Nanobody variants against a DUF985 domain-containing protein

The target was a DUF985 domain-containing protein from Pseudomonadota, and the sequence used may represent just one domain of it. The site was a patch of strands and loops beside a short helical stretch, with exposed hydrophobic side chains lying among charged ones. The binder was a nanobody of 121 residues. All structures and effects on binding described here were computed, and none has been tested at the bench.

Target sequence: MSIVKSLIEYHKMIPHPEGGHYVEVFKNKDVSHIYFLLEGHEHSHWHRITKNETVHFYSGDPLEIYTSKDGEEFETNQIGSNNNFIYSIEKNTWFAMKPKGKYSLIGCTVAPAFEFEDLELAPKDWKPSKFNLSLK

Starting nanobody: QVQLVETGGGLVQPGGSLRLSCTASGFTISDYTMNWVRQAPGKGLEWLSSILRNDGYTLYADSVKGRFTISRDNAKNTLYLQMNSLQPDDTAVYFCAKTPEGGYVTDYDYWGQGTQVTVSS

Structure prediction before any mutation:
């Protein structure tokens, strides 16, 4: 059994609408935490959240995080390499994520606590207008 | 009872403009993400533009960016699509569509019956 399948089974992770697998670790009114796992053939599709989110690297291969505040320009950041382990995304910022290798296991913290209505997933073909990289 | 009614289609020459309207009843359009989609003859549905419920942020497909403008008038509960620089490839039936809360913007739960746009020289 692959390490990815073991992680999914052990933590009872389920598919996420943006891509990958997740499980809720903790939630109250002030904060929510999940484990989030992306395999190398997957990506977190362009989305934004109406609350602040912090991403924590736990294991696997480095994760690239692409952000866009205006839907035109983008920035690239990486966690899980070069002593970079955490990245915070301000509310209403478009972002997408892609593993640099076989998989990335991360934590996602949203404060105040995440509600389904906070998520806005872009159309499957949409990207920031100047985004010129491949998510696949 | 949710209804969406598109109007404003018609025949236009290449380079011309049209403004489509979509009047909603049974819900408040500012509470939901609203979309324009089209279906050209013999083709599948093509997403064109959305206006998001959160802050009214607008999204456009690359094929229409810079030419089409989505907007809404909350007092009239009406969605608009201003289409400029129309080309024969824009010939299609145009629909407005409502997104339910959460998930993909392009997950539609209600549709209008559509309005025909024909661009012909």
């Amino acid at each position: 059994m692959s390490i990815v399948k073991s992680l999914i089974e052990y933590h009872k992770m389920i598919p996420h609408p943006e891509g990958g697998h997740y499980v809720e670790v903790f939630k109250n009114k002030d904060v929510s935490h999940i484990y989030f796992l992306l395999e190398g053939h997957e990506h977190s599709h362009w989305h934004r959240i109406t609350k602040n989110e912090t991403v924590h690297f736990y294991s696997g291969d480095p994760l690239e995080i692409y952000t866009s505040k205006d839907g035109e320009e983008f920035e690239t950041n990486q966690i899980g390499s070069n002593n970079n382990f955490i990245y915070s995304i301000e509310k209403n910022t478009w972002f997408a994520m892609k593993p640099k290798g076989k998989y990335s296991l991360i934590g996602c913290t949203v404060a105040p606590a995440f509600e389904f209505e906070d998520l806005e997933l872009a159309p499957k073909d949409w990207k920031p207008s100047k985004f010129n990289l491949s998510l696949k | 009872q949710v209804q969406l009614v598109e109007t404003g289609g018609g025949l236009v020459q290449p380079g011309g403009s049209l403004r489509l309207s979509c009047t909603a009843s049974g819900f408040t359009i500012s509470d939901y993400t609203m979309n324009w989609v089209r279906q050209a003859p013999g083709k599948g549905l093509e997403w064109l533009s959305s206006i998001l419920r959160n802050d009214g942020y607008t999204l456009y497909a690359d094929s229409v960016k810079g030419r089409f403008t989505i907007s809404r008038d909350n007092a009239k509960n009406t969605l608009y699509l201003q289409m400029n620089s129309l080309q024969p490839d824009d010939t299609a039936v145009y629909f407005c569509a409502k997104t339910p809360e959460g998930g993909y913007v392009t997950d539609y739960d209600y549709w209008g019956q559509g309005t025909q746009v024909t661009v012909s020289s």

Residues are numbered sequentially along each chain, without an antibody numbering scheme. In the starting model, the nanobody's CDR2 lay over target Arg48, Trp94 and Glu120. Its CDR3 made backbone hydrogen bonds to the target strand at Leu121, while framework Trp47 rested against target Pro123. This design was the first running best.

Leu52Asn, in CDR2, was expected to weaken binding greatly. The leucine had rested on target Trp94 and Glu120, and with asparagine the nanobody could no longer be placed reliably. Asparagine is similar in size but polar, so the likely cost was the loss of hydrophobic cover for the tryptophan.

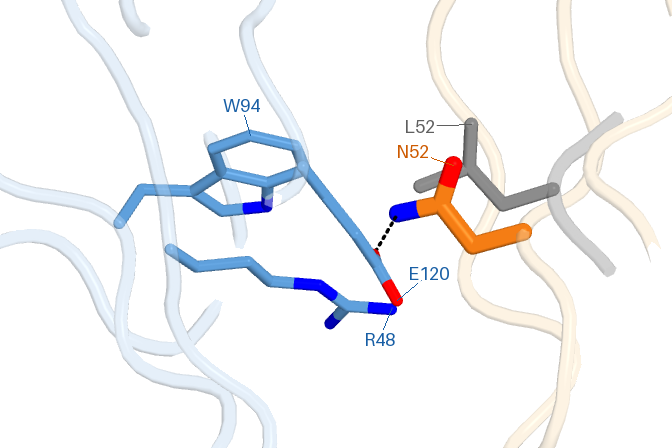
Leu52Asn beside target Arg48, Trp94 and Glu120, with the old side chain in gray, the new one in orange and target residues in blue. Only one of the repeated predictions is pictured each time, with dashes for its possible hydrogen bonds; only those that persist from model to model count as bonds in the text.

When it came to Leu52Tyr, predicted binding got worse. Tyrosine kept the contacts with target Trp94 and Glu120, reached Leu121 and hydrogen-bonded to its backbone, while binder Leu59 picked up target Ala122. These added contacts did not explain the loss, although the larger ring may have been awkward to accommodate.

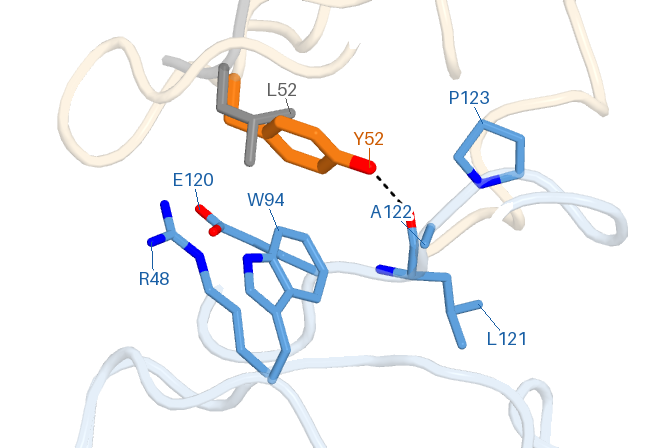
Leu52Tyr with target Arg48, Trp94 and the stretch from Glu120 to Pro123.

Grafting Tyr104His onto the running best loosened its modeled grip considerably. This CDR3 tyrosine had lain against target Leu121 and hydrogen-bonded to the backbone of Pro17. The histidine variant had no dependable binding geometry, and its smaller, more polar ring may have served neither role well.

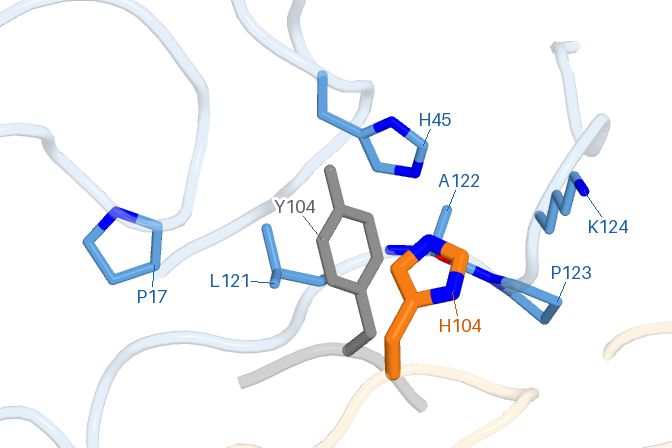
Tyr104His among target Pro17, His45 and Leu121 through Lys124.

Introduced into the running best, Gly102Thr produced essentially no change in predicted binding. The glycine, in CDR3, had only grazed target Phe116 and Leu119, and threonine made no persistent contact. There was apparently little to lose or gain, and glycine was retained.

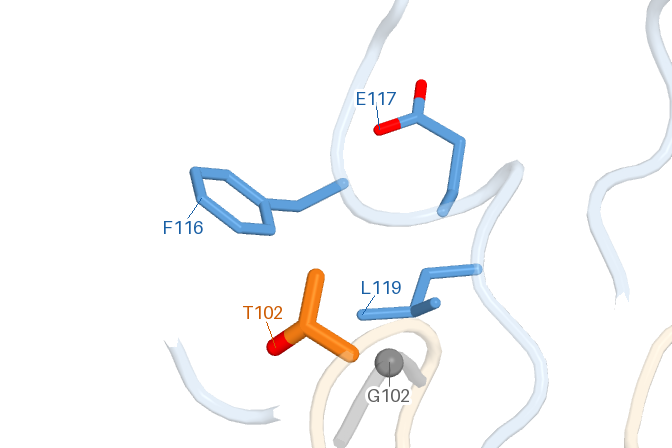
Gly102Thr near target Phe116, Glu117 and Leu119.

The Leu52Glu variant was predicted to be a much weaker binder than the running best. Leucine's packing against target Trp94 and Glu120 gave way to an uncertain placement of the whole nanobody. A carboxylate here would probably be both partly buried and repelled by Glu120.

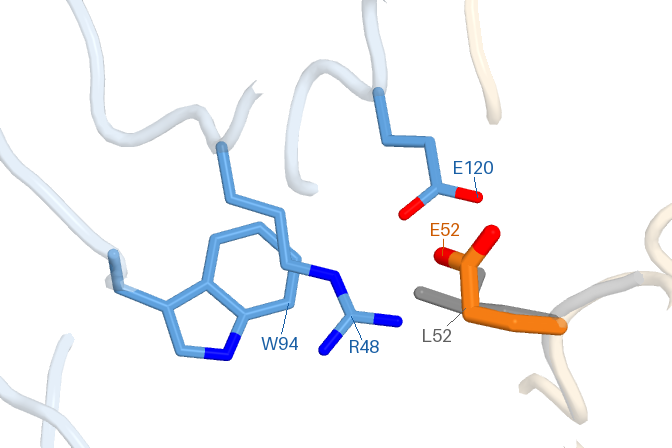
Leu52Glu laid onto the earlier design's pose, with target Arg48, Trp94 and Glu120.

Tyr57Ile weakened predicted binding. The CDR2 tyrosine had packed against target Arg48 and Trp94, with hydrogen bonds to Trp94 and the backbone of Asp70 and Gly71. Isoleucine yielded no trustworthy arrangement of the complex. Because ring and hydroxyl went together, this variant could not show which mattered.

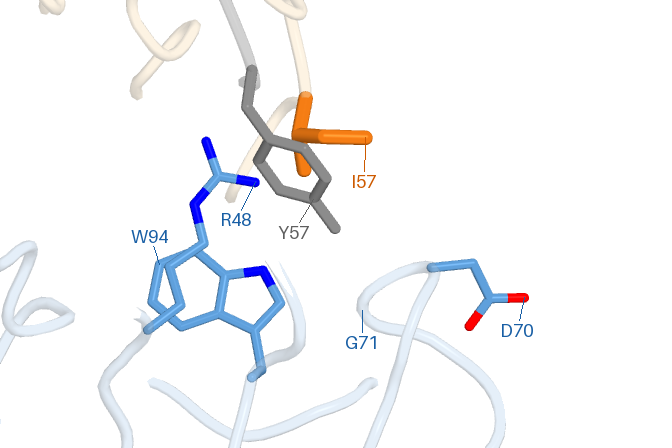
Tyr57Ile with target Arg48, Asp70, Gly71 and Trp94.

Leu59Asn was expected to weaken binding severely. This CDR2 leucine had nestled against target Trp94, Pro123 and Trp126, and without it the model settled on no clear binding mode. Those rings form a hydrophobic surface, which would presumably offer an amide little in return for shedding its water.

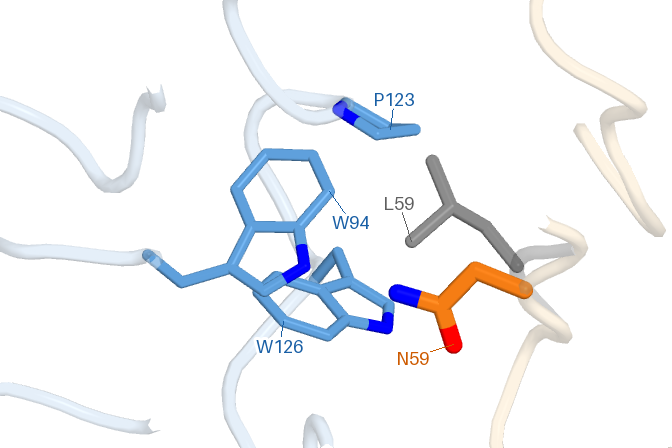
Leu59Asn superimposed on the earlier design's pose, beside target Trp94, Pro123 and Trp126.

With Tyr104Met, computed binding got worse. The tyrosine had engaged target Pro17 and Leu121, whereas the methionine variant could not be positioned with confidence. Methionine is hydrophobic but flexible and has no hydroxyl, which suggested that a greasy side chain alone was insufficient.

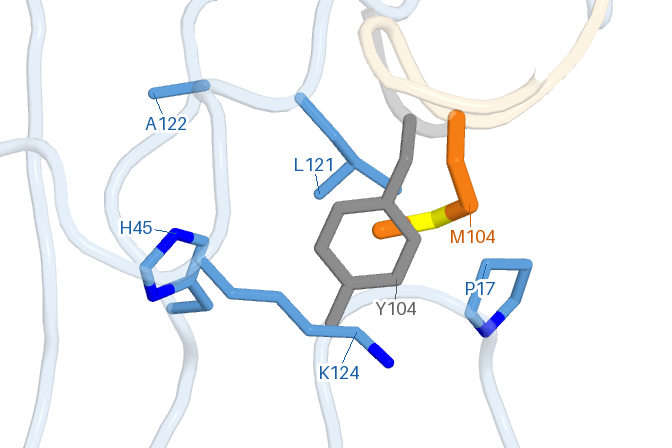
Tyr104Met laid onto the earlier design's pose, near target Pro17, His45, Leu121 and Lys124.

Putting Tyr57Thr into the running best loosened its predicted hold on the target. No reliable complex emerged to show what replaced tyrosine's contacts. Threonine has a hydroxyl, but it is probably too short to cover target Arg48 and Trp94 or to reach the Asp70 loop. The starting design remained the running best.

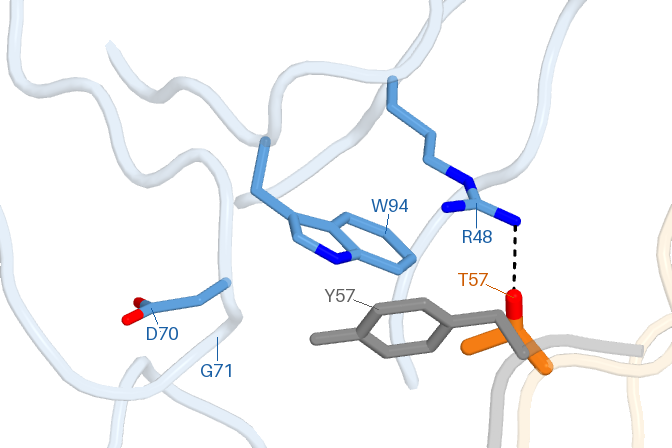
Tyr57Thr with target Arg48, Asp70, Gly71 and Trp94.

Introduced into CDR3, Thr106Asp produced a large gain in predicted binding. Threonine had simply leaned on target Pro123. Aspartate kept that contact and added a salt bridge to target Lys124 and a hydrogen bond to its backbone, while neighboring binder Asp107 also paired with the lysine. Matching an acidic stretch of the loop to a positive charge plausibly accounted for the gain, and the mutation was carried forward.

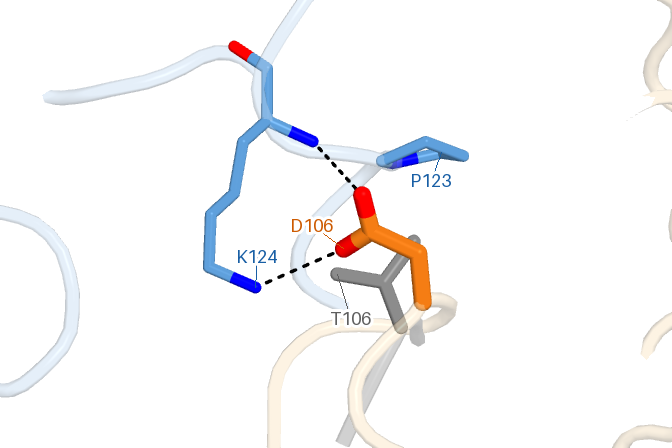
Thr106Asp beside target Pro123 and Lys124.

The Tyr57Phe variant was a stronger predicted binder than the running best. Phenylalanine gave up the hydrogen bonds to the backbone of target Asp70 and Gly71, but stayed against Arg48 and Trp94 and now packed against Asp70. Taken with isoleucine and threonine, this pointed to the aromatic ring as the useful part.

The interface also shifted farther away. Binder Gly103 gained backbone hydrogen bonds with target Leu119 and Leu121, binder Leu59 left target Pro123, and binder Asp106 lost its salt bridge and hydrogen bond to target Lys124. The benefit may therefore not have been purely local. Phe57 joined Asp106 in the running best.

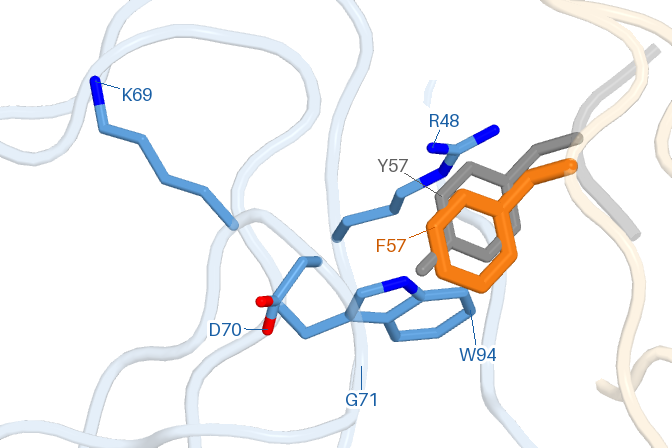
Tyr57Phe with target Arg48, Trp94 and the loop from Lys69 to Gly71.

Tyr104Gln weakened computed binding. In the current running best, the tyrosine lay against target Leu121 and Lys124 and hydrogen-bonded to the lysine. Glutamine kept only Leu121, and binder Gly103 lost its backbone bonds to target Leu119 and Leu121. The ring may thus have helped hold the adjacent backbone against the target strand.

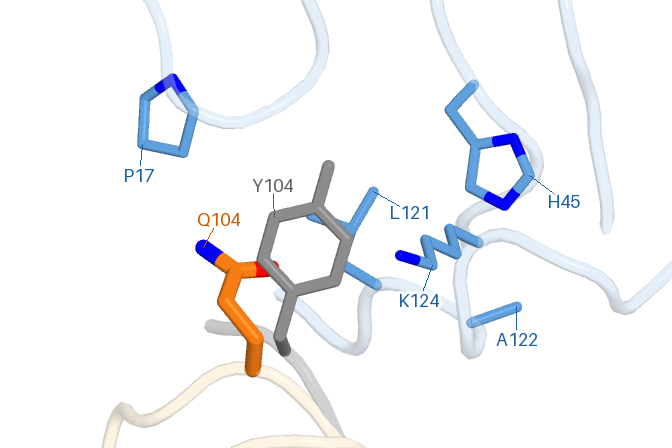
Tyr104Gln among target Pro17, His45, Leu121, Ala122 and Lys124.

Val105Leu was expected to leave binding about as it was. This CDR3 position kept its backbone hydrogen bond with target Leu121, while its packing moved from Pro123 to Glu120 and Leu121. Binder Tyr104 meanwhile traded packing against target Lys124 for Pro17. The exchanges seemed to cancel, and valine stayed.

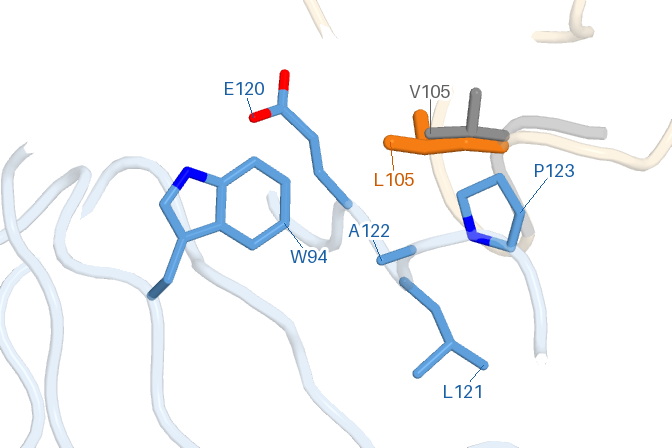
Val105Leu with target Trp94 and Glu120 through Pro123.

As for Tyr104Val, predicted binding got worse. Valine touched target Pro17 and Leu121 but lacked tyrosine's packing and hydrogen bond with Lys124, and binder Gly103 lost its backbone bond to target Leu119. As with glutamine, keeping contact with Leu121 was apparently not enough.

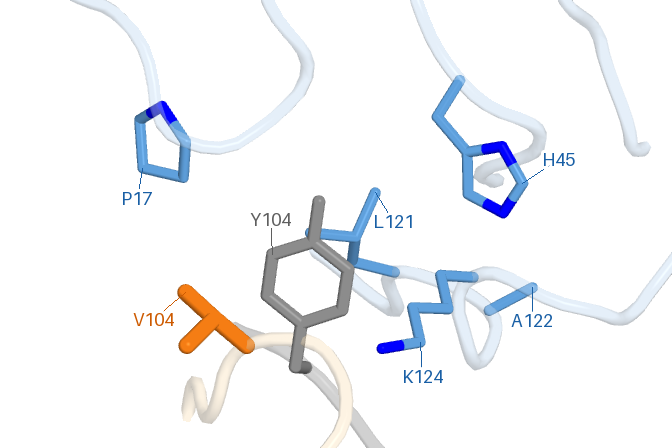
Tyr104Val near target Pro17, His45, Leu121, Ala122 and Lys124.

Grafting Glu101Arg onto the running best improved its modeled grip. The CDR3 glutamate had sat against target Glu117 in the helical stretch, putting like charges together. Arginine packed against the same residue, and binder Tyr104 gained contact with target Ala122. No salt bridge appeared, so relief of repulsion was the likeliest explanation. Arg101 was carried forward with Phe57 and Asp106.

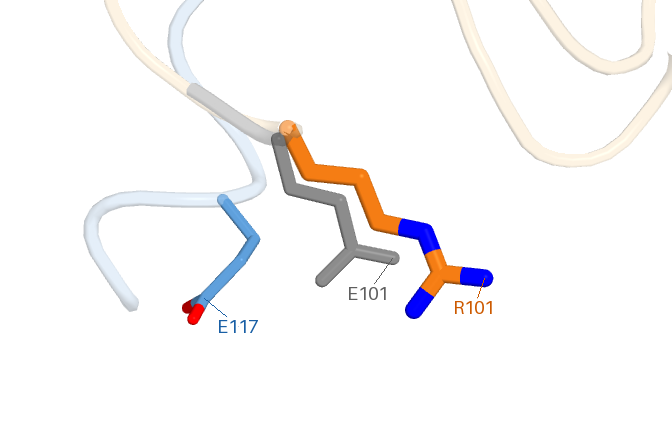
Glu101Arg beside target Glu117.

Introduced into that running best, Asp55Ser produced a large loss in predicted binding. The CDR2 aspartate had formed a salt bridge with target Arg48, which serine replaced with a hydrogen bond, and binder Tyr104 lost its contact with target Ala122. The size of the loss suggested that the negative charge itself mattered.

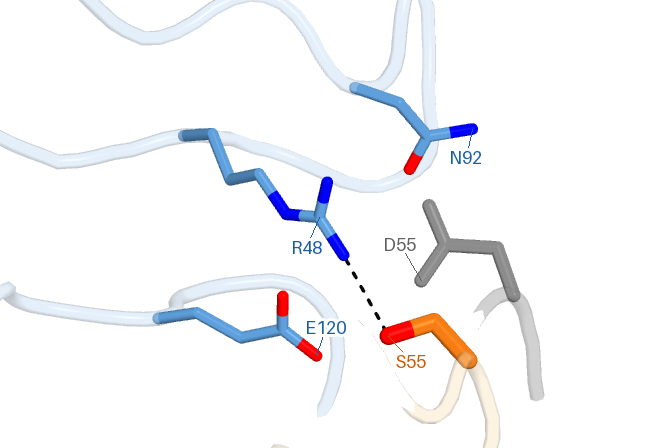
Asp55Ser with target Arg48, Asn92 and Glu120.

The Tyr104Glu variant was predicted to bind more weakly than the running best. Tyrosine had spanned target Leu121, Ala122 and Lys124, whereas glutamate touched only Leu121 and formed no salt bridge with the lysine. A nearby opposite charge apparently could not make up for the missing ring, and tyrosine was kept.

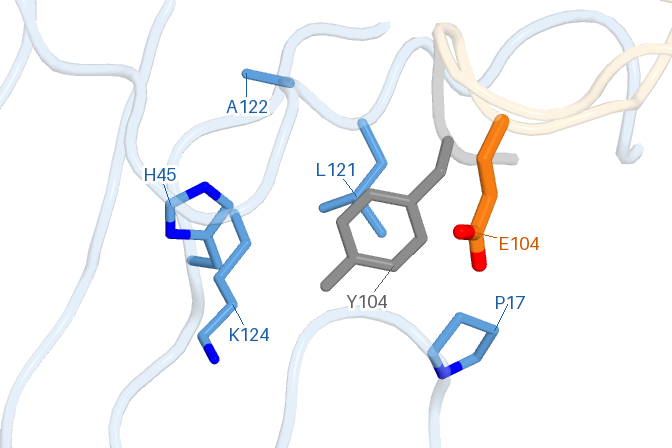
Tyr104Glu among target Pro17, His45, Leu121, Ala122 and Lys124.

The best design overall carried Tyr57Phe, Glu101Arg and Thr106Asp. It was predicted to bind far better than the starting nanobody, and its interface was modeled with confidence.

Final nanobody: QVQLVETGGGLVQPGGSLRLSCTASGFTISDYTMNWVRQAPGKGLEWLSSILRNDGFTLYADSVKGRFTISRDNAKNTLYLQMNSLQPDDTAVYFCAKTPRGGYVDDYDYWGQGTQVTVSS

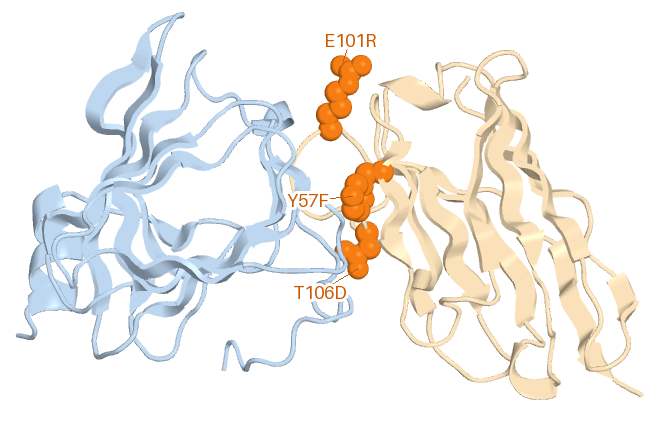
The whole final complex, with the target in pale blue, the binder in pale orange and the side chains that differ from the start as orange spheres.

For this target, the predictions favored a hydrophobic CDR2 cluster around target Trp94, made of binder Leu52, Phe57 and Leu59, with the last also reaching target Trp126. In CDR3, they favored backbone pairing of Gly103 and Val105 with the target strand at Leu119 and Leu121, together with Tyr104, which outperformed every replacement tried. Threonine at binder position 102 and leucine at 105 were tolerated without benefit.

Around that core, the predictions favored charges that complemented the target: aspartate at binder position 55 facing Arg48, arginine at 101 beside Glu117, and aspartate at 106 near Pro123 and Lys124, although its salt bridge did not persist in the final model. They argued against polar or acidic replacements for Leu52, a bulky tyrosine there, an amide at 59, short branched side chains at 57, giving up Tyr104, removing the charge at 55, and leaving an acid against target Glu117.